The target was a universal stress protein from Saccharospirillum salsuginis, possibly a single domain of it.

Target sequence: MGLMYTKILVPLDLNEGSFADKAVVAARDLAQQFNAELFLLTVVPGFEMPLVATYFPEQAHQAMMTDAREAVEAEAETVLKGSGVTYHCLVKEGKPVEAIQTEARRLGVDLVVMASHKRRRLERVALGAVTNKVVAQSDVPVLVIKP

Starting binder, an 85-residue minibinder: SARERATARVFALARQMKRAIREWEAVRAAGSGPGSLARQDELLHRIARAFTRIGKVIYEPEYAEGPLNIDAAEFRAVMESPSDD

The two are predicted to dock like this:
């Protein structure tokens, strides 16, 4: 009956601290209201950098993937524990905008919730370049969380 | 220019990655004495962080002209140089 959102994708840059938390908190609150599933996604660089990847040891790659998974799971635990919200943690390798759009389509999400990253502008917060491109290219609504 | 500064940042990160790889290889080659595995793990994470940062700089979506085009010969010269410079 009248559900607006059922699957929400939350792309995270885990180096952003409090901004990442605000996007997950907003998504949590929406998921509670609409009984929606959350998909927390972090994107790490993939071997789309073949020149750089030539020098990248496989052991370091495994450490990178483990770190990313542990970080997204820790963020989920911090914000979503006890909330009653069904959630899933995803780690994908590749270019951020492409990975976000591919996962949104694959999962059939009906909302994307993203943080607005602070730019080097002294007086204001601007949308991050990843966020700008996702907003421009998304087939579904995008909620941008500002500080 | 912003692309020139970003390209310089990629090479600075590449040198950081190279130093961490060399240190990791040296610790690994020295054997498995007490603390070696923990030190190796720390260095592997340092390598991974540098790699991740390189990717973020190259694929910054706000570049109007698309990803940075890193000169392959120059990058190889940095990574394969016997010095850390």
């Amino acid at each position: 009956m009248g559900l607006m959102y059922t699957k929400i994708l939350v792309p995270l840059d885990l180096n952003e601290g409090s901004f990442a938390d605000k996007a997950v908190v907003a998504a949590r609150d929406l998921a509670q209201q609409f009984n929606a599933e959350l998909f927390l996604l972090t994107v790490v660089p993939g071997f789309e950098m073949p020149l750089v990847a030539t020098y990248f040891p496989e052991q370091a790659h495994q450490a990178m993937m483990t770190d990313a998974r542990e970080a997204v799971e820790a963020e989920a635990e911090t914000v979503l524990k006890g909330s009653g919200v069904t959630y899933h943690c995803l780690v994908k390798e590749g270019k951020p905008v492409e990975a976000i759009q591919t996962e949104a389509r694959r999962l059939g999400v009906d909302l994307v919730v993203m943080a607005s990253h602070k730019r080097r502008r002294l007086e204001r917060v601007a949308l991050g370049a990843v966020t700008n491109k996702v907003v421009a290219q998304s087939d579904v609504p995008v909620l941008v969380i500002k500080p | 220019s912003a692309r020139e500064r970003a390209t310089a940042r990629v090479f600075a990160l590449a040198r950081q990655m190279k130093r961490a790889i060399r240190e990791w290889e040296a610790v690994r080659a020295a054997g498995s004495g007490p603390g070696s595995l923990a030190r190796q793990d720390e260095l592997l994470h340092r390598i991974a962080r540098a790699f991740t940062r390189i990717g973020k700089v190259i694929y910054e979506p706000e570049y109007a002209e698309g990803p940075l085009n890193i000169d392959a010969a120059e990058f190889r010269a940095v990574m394969e140089s016997p010095s850390d410079d």

The site centered on the target's largely nonpolar loops and helices from Pro45 to Asp67, with a neighboring patch around Lys95 and Ala129. All structures and binding effects described here were computed, and none was measured.

Each candidate carried mutations in the template, meaning the best binder so far. It replaced the template only if predicted to bind better; otherwise its mutations were dropped.

## Candidate 1: I54V/F75W/E80K

Binder Ile54 touched target Val52, Phe75 lay against target Leu51, Val52 and Tyr55, and Glu80 hydrogen-bonded to that tyrosine. Carrying I54V/F75W/E80K, the binder was predicted to bind less well. Trp75 kept only target Leu51, while Val54 and Lys80 found no steady partners. Any of these losses could have been responsible.

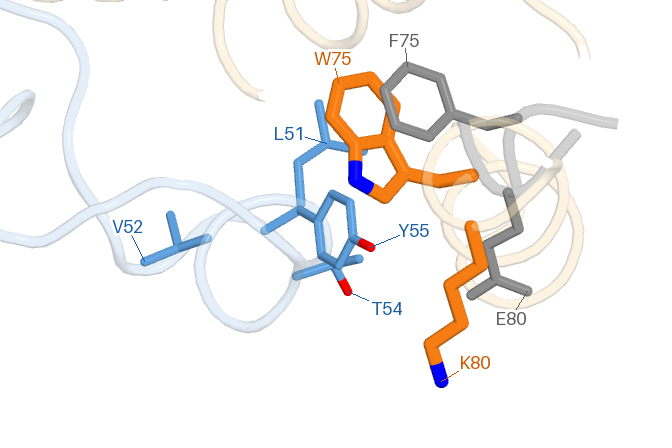
F75W and E80K near target Leu51, Val52 and Tyr55, with old side chains gray, new ones orange and target residues blue. Each close-up shows one of several predicted models, with close polar atoms joined by dashes; some don't hold up in repeat predictions, and the text doesn't count them.

## Candidate 2: M17W/E60R

Binder Met17 grazed target Val52 and Tyr55, and Glu60 grazed target Ala129. M17W/E60R was likely a wash. The larger Trp17 reached target Val52, Tyr55 and Phe56, while Arg60 held no steady contact. Either the extra packing was worth little or the arginine offset it.

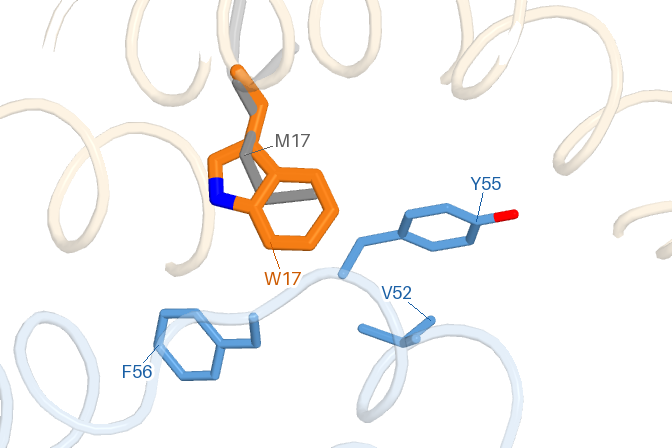
M17W beside target Val52, Tyr55 and Phe56.

## Candidate 3: L44F/E60L/A72Y

Binder Leu44 rested on target Gln59 and Ala60, Glu60 brushed target Ala129, and Ala72 touched target Leu51. The computed call for L44F/E60L/A72Y was that binding was down. Phe44 and Tyr72 gained no partners, though Leu60 reached target Leu14, Pro96 and Val130. Binder Trp24 and His45 each lost a contact, so the added bulk may have disturbed the fit.

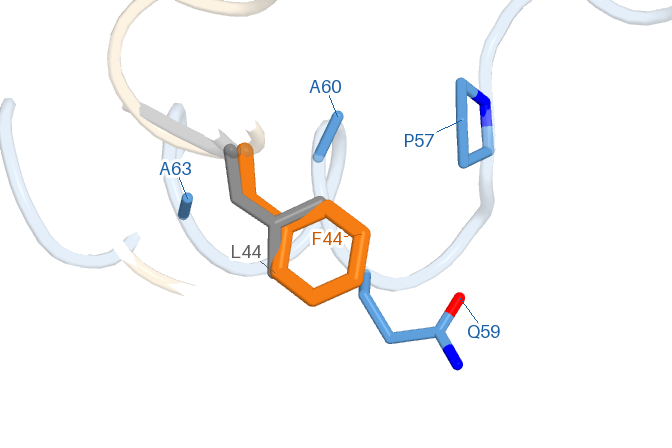
L44F near target Gln59, Ala60 and Ala63.

## Candidate 4: T52I

Binder Thr52, on the second helix, touched target Pro45. With T52I, the binder showed improved predicted binding and became the template. Ile52 kept target Pro45 and added Met64. Trading a hydroxyl for more hydrocarbon probably suited these two nonpolar neighbors.

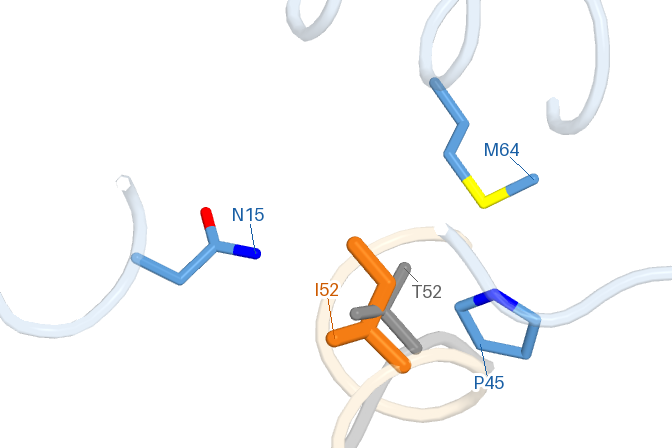
T52I with target Pro45 and Met64.

## Candidate 5: M17W/Y59F/P61F

Binder Met17 skimmed target Val52, Tyr59 lay against target Glu48, Met49 and Lys95, and Pro61 met target Ala129 and Lys133. M17W/Y59F/P61F was likely an improvement, and all three were carried forward.

Trp17 again covered target Val52, Tyr55 and Phe56. Phe59 added target Pro45 and Pro96, perhaps settling deeper without a hydroxyl. Phe61 had no steady contact, but nearby binder Tyr63 gained a hydrogen bond to target Glu98. No single mutation could be credited.

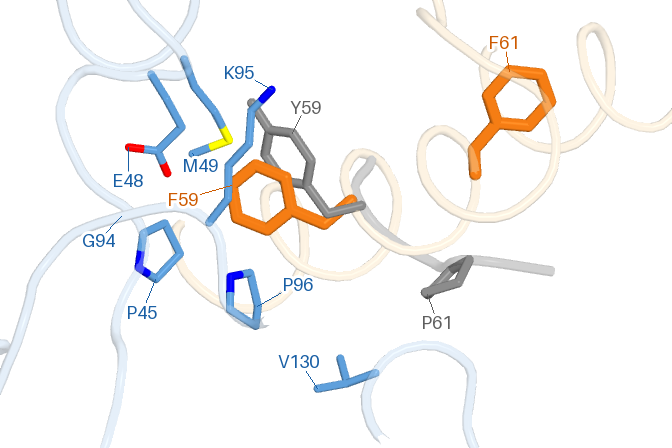
Y59F and P61F near target Pro45, Met49, Lys95, Pro96 and Val130.

## Candidate 6: F51K/E80D

Binder Phe51 sat among target Pro45, Met49, Val52, Phe56 and Met64, while Glu80 bonded to target Tyr55. The prediction for F51K/E80D was weaker binding. Asp80 preserved its hydrogen bond. Lys51 bonded to the target backbone at Pro45 and Gly46 but lost both methionines. Placing a charge in this greasy pocket was the likelier cost.

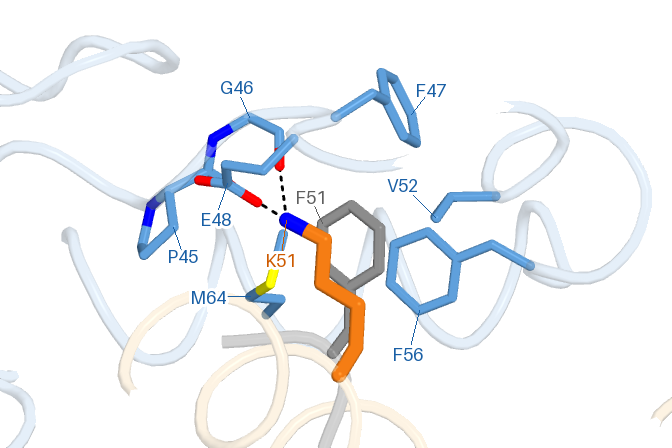
F51K among target Pro45, Gly46, Val52, Phe56 and Met64.

## Candidate 7: W17F/F51Y

Binder Trp17 covered target Val52, Tyr55 and Phe56, and Phe51 filled the adjoining pocket. Carrying W17F/F51Y, the binder was impaired in modelled binding. Phe17 kept the same partners. Tyr51 hydrogen-bonded to the backbone of target Gly46 but left Pro45, and binder Phe59 lost much of its packing. Accommodating the hydroxyl may have cost more than its bond repaid.

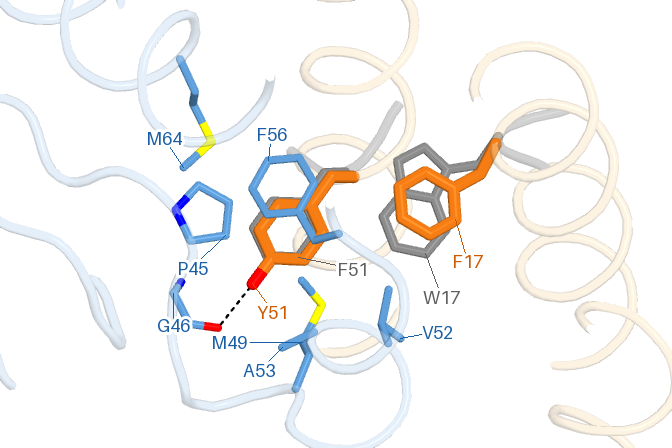
F51Y and W17F with target Gly46, Met49, Val52 and Phe56.

## Candidate 8: E60L/Y63W/E80D

Binder Glu60 touched target Ala129, and Glu80 held target Tyr55. Binder Tyr63 lay against target Pro96, Val97, Val130 and Lys133, hydrogen-bonding to Glu98 and the Val97 backbone. E60L/Y63W/E80D was likely a setback. Asp80 kept its bond and Leu60 made only glancing contact. Trp63 met just target Ala129 and Lys133, and the loss of the tyrosine's hydrogen bonds plausibly mattered most.

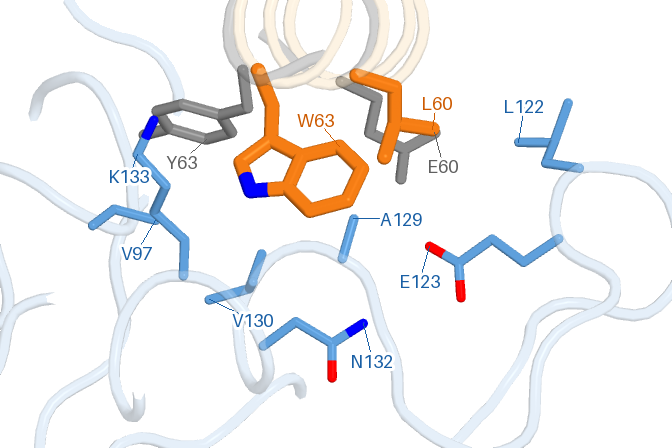
Y63W and E60L near target Val97, Glu123, Ala129 and Lys133.

## Candidate 9: H45Y/F59R/M79L

Binder His45 touched target Ala63 and hydrogen-bonded to Asp67, Phe59 spanned the target's Pro45 and Lys95 loops, and Met79 touched target Tyr55. For H45Y/F59R/M79L, the computed verdict was that binding fell. Leu79 added target Leu51, but Tyr45 lost the hydrogen bond. Arg59 formed a salt bridge with target Glu48, yet sat near the like-charged Lys95 and gave up Pro45 and Met49, probably a poor trade.

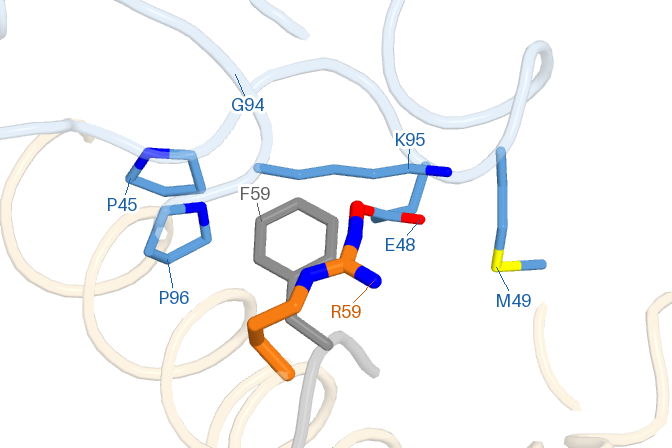
F59R among target Glu48, Met49, Lys95 and Pro96.

## Candidate 10: I54V/E60I/F75R

Binder Ile54 touched target Val52, Glu60 met target Ala129, and Phe75 covered target Leu51, Val52 and Tyr55. With I54V/E60I/F75R, predicted binding was severely impaired. The binder shifted on the target, and although Ile60 found target Leu122 and Ala126, neither Val54 nor Arg75 held a steady contact. As in candidate 1, stripping nonpolar cover from target Val52 probably hurt.

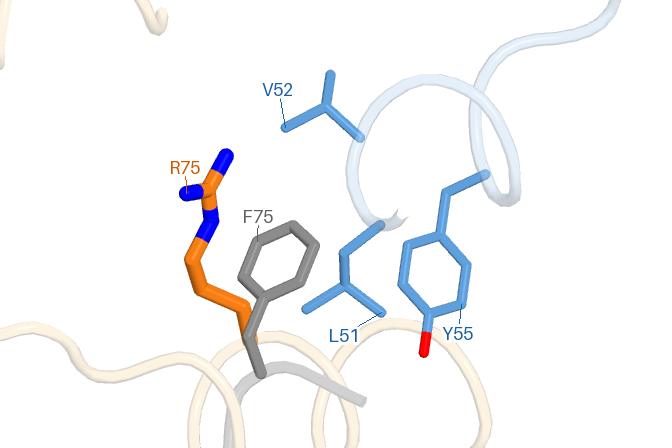
F75R near target Leu51, Val52 and Tyr55.

## Candidate 11: I54M/Y63D

Binder Ile54 rested on target Val52, and Tyr63 bonded to target Val97 and Glu98. I54M/Y63D was expected to be a setback. Met54 had no steady partner. Asp63 touched target Ala129 and made a backbone hydrogen bond with Lys133, but lost the tyrosine's bonds. A short acid seemed a poor substitute for a ring reaching toward an acidic target residue.

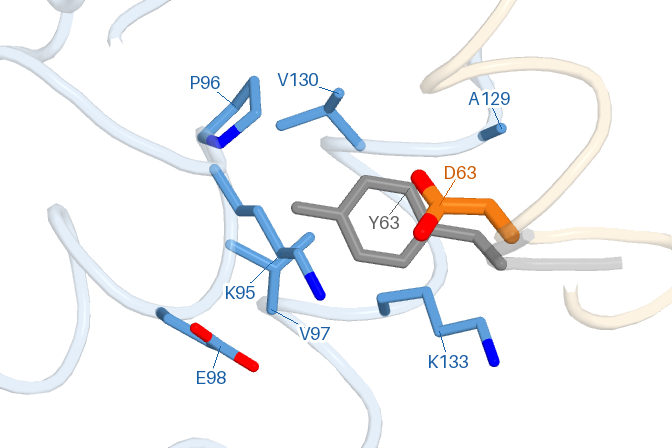
Y63D near target Val97, Glu98, Ala129 and Lys133.

## Candidate 12: I47V/G55A

Binder Ile47 touched target Phe56 and Ala60, while Gly55 barely reached target Pro45 and Met49. The modelled call for I47V/G55A was that binding was flat. Val47 exchanged target Phe56 for Pro57, and Ala55 settled against target Pro45 and Met49. These small nonpolar changes were either minor or cancelled out.

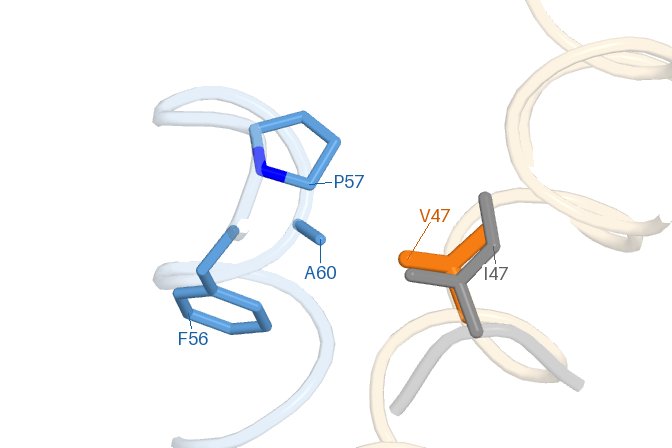
I47V beside target Phe56, Pro57 and Ala60.

## Candidate 13: F51M

Binder Phe51 occupied the pocket lined by target Pro45, Met49, Val52, Phe56 and Met64. Carrying F51M, the binder was about unchanged in predicted binding. Met51 touched only target Phe47, Val52 and Phe56. The pocket apparently accepted a sizeable nonpolar side chain without needing an aromatic ring.

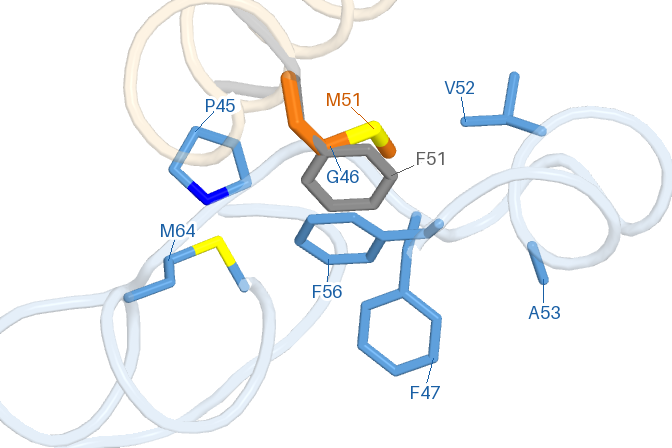
F51M among target Phe47, Val52, Phe56 and Met64.

## Candidate 14: I52V/I70L

Binder Ile52 touched target Pro45 and Met64, and Ile70, in a loop, grazed target Leu51. I52V/I70L was likely an improvement and became the template. Both new residues kept the same partners, while binder Ile47 gained target Pro57 and binder Ile58 gained target Met49. A subtle reseating was possible, but the contacts did not clearly explain the gain.

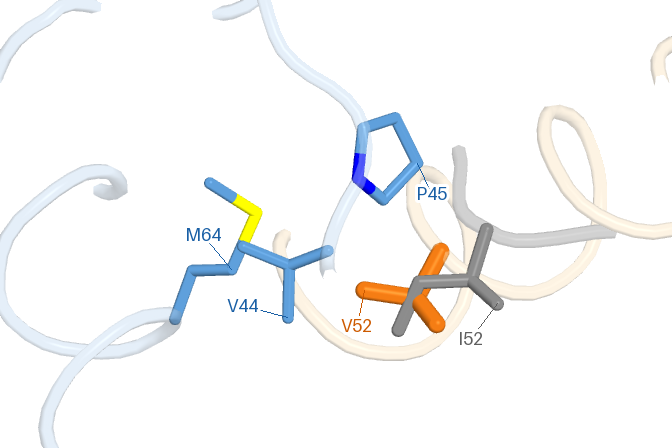
I52V with target Val44, Pro45 and Met64.

## Candidate 15: F51S/E80L

Binder Phe51 filled its nonpolar pocket, and Glu80 hydrogen-bonded to target Tyr55. The prediction for F51S/E80L was that binding was sharply down. Ser51 touched only target Phe47 and Phe56, and Leu80, unable to make the hydrogen bond, barely reached the tyrosine. An underfilled pocket and the missing bond probably both contributed.

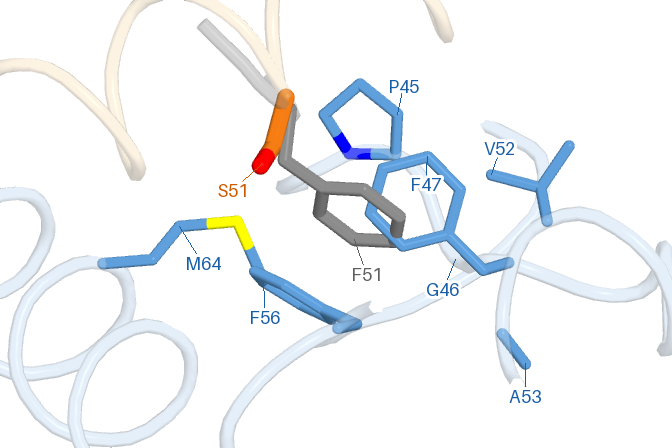
F51S among target Pro45, Phe47, Phe56 and Met64.

## Candidate 16: A48L

Binder Ala48 sat against target Ala63 and Met64. With A48L, the binder was greatly impaired in computed binding. Leu48 reached target Val44 and kept Met64, but the binder shifted, breaking neighboring contacts and bringing its Asp41 near the like-charged target Asp67. Leucine was probably too large where the helices met.

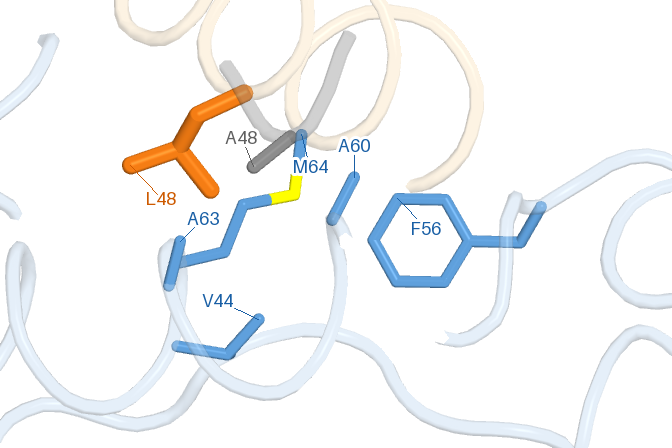
A48L among target Val44, Ala60, Ala63 and Met64.

## The resulting design

Candidate 14 was the best overall, carrying M17W/T52V/Y59F/P61F/I70L relative to the start. It was predicted to bind far better than the starting binder, with a confidently modelled interface.

Final sequence: SARERATARVFALARQWKRAIREWEAVRAAGSGPGSLARQDELLHRIARAFVRIGKVIFEFEYAEGPLNLDAAEFRAVMESPSDD

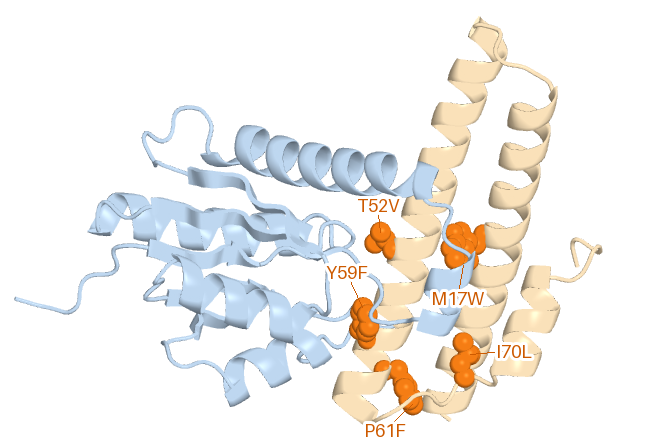
The final complex, with the target pale blue, the binder pale orange and side chains that differ from the start as orange spheres.

## What this target wanted

The predictions favored a nonpolar core on the binder's second helix: phenylalanine or methionine at 51, small alanine at 48, and valine or isoleucine at 52 against target Pro45 and Met64. Around it, the best design placed binder Trp17, Ile54 and Phe75 over target Val52, and binder Phe59 between two target loops.

The favored polar contacts joined binder Tyr63 to target Val97 and Glu98, binder His45 to target Asp67, and binder Glu80 to target Tyr55. These preferences, like those at 17, 54, 59 and 75, came from combined mutations and were less certain.

The predictions argued against bulk at binder position 48, polar or charged side chains at 51, and arginine at 59 or 75. New hydrogen bonds or salt bridges did not rescue candidates that gave up nonpolar packing.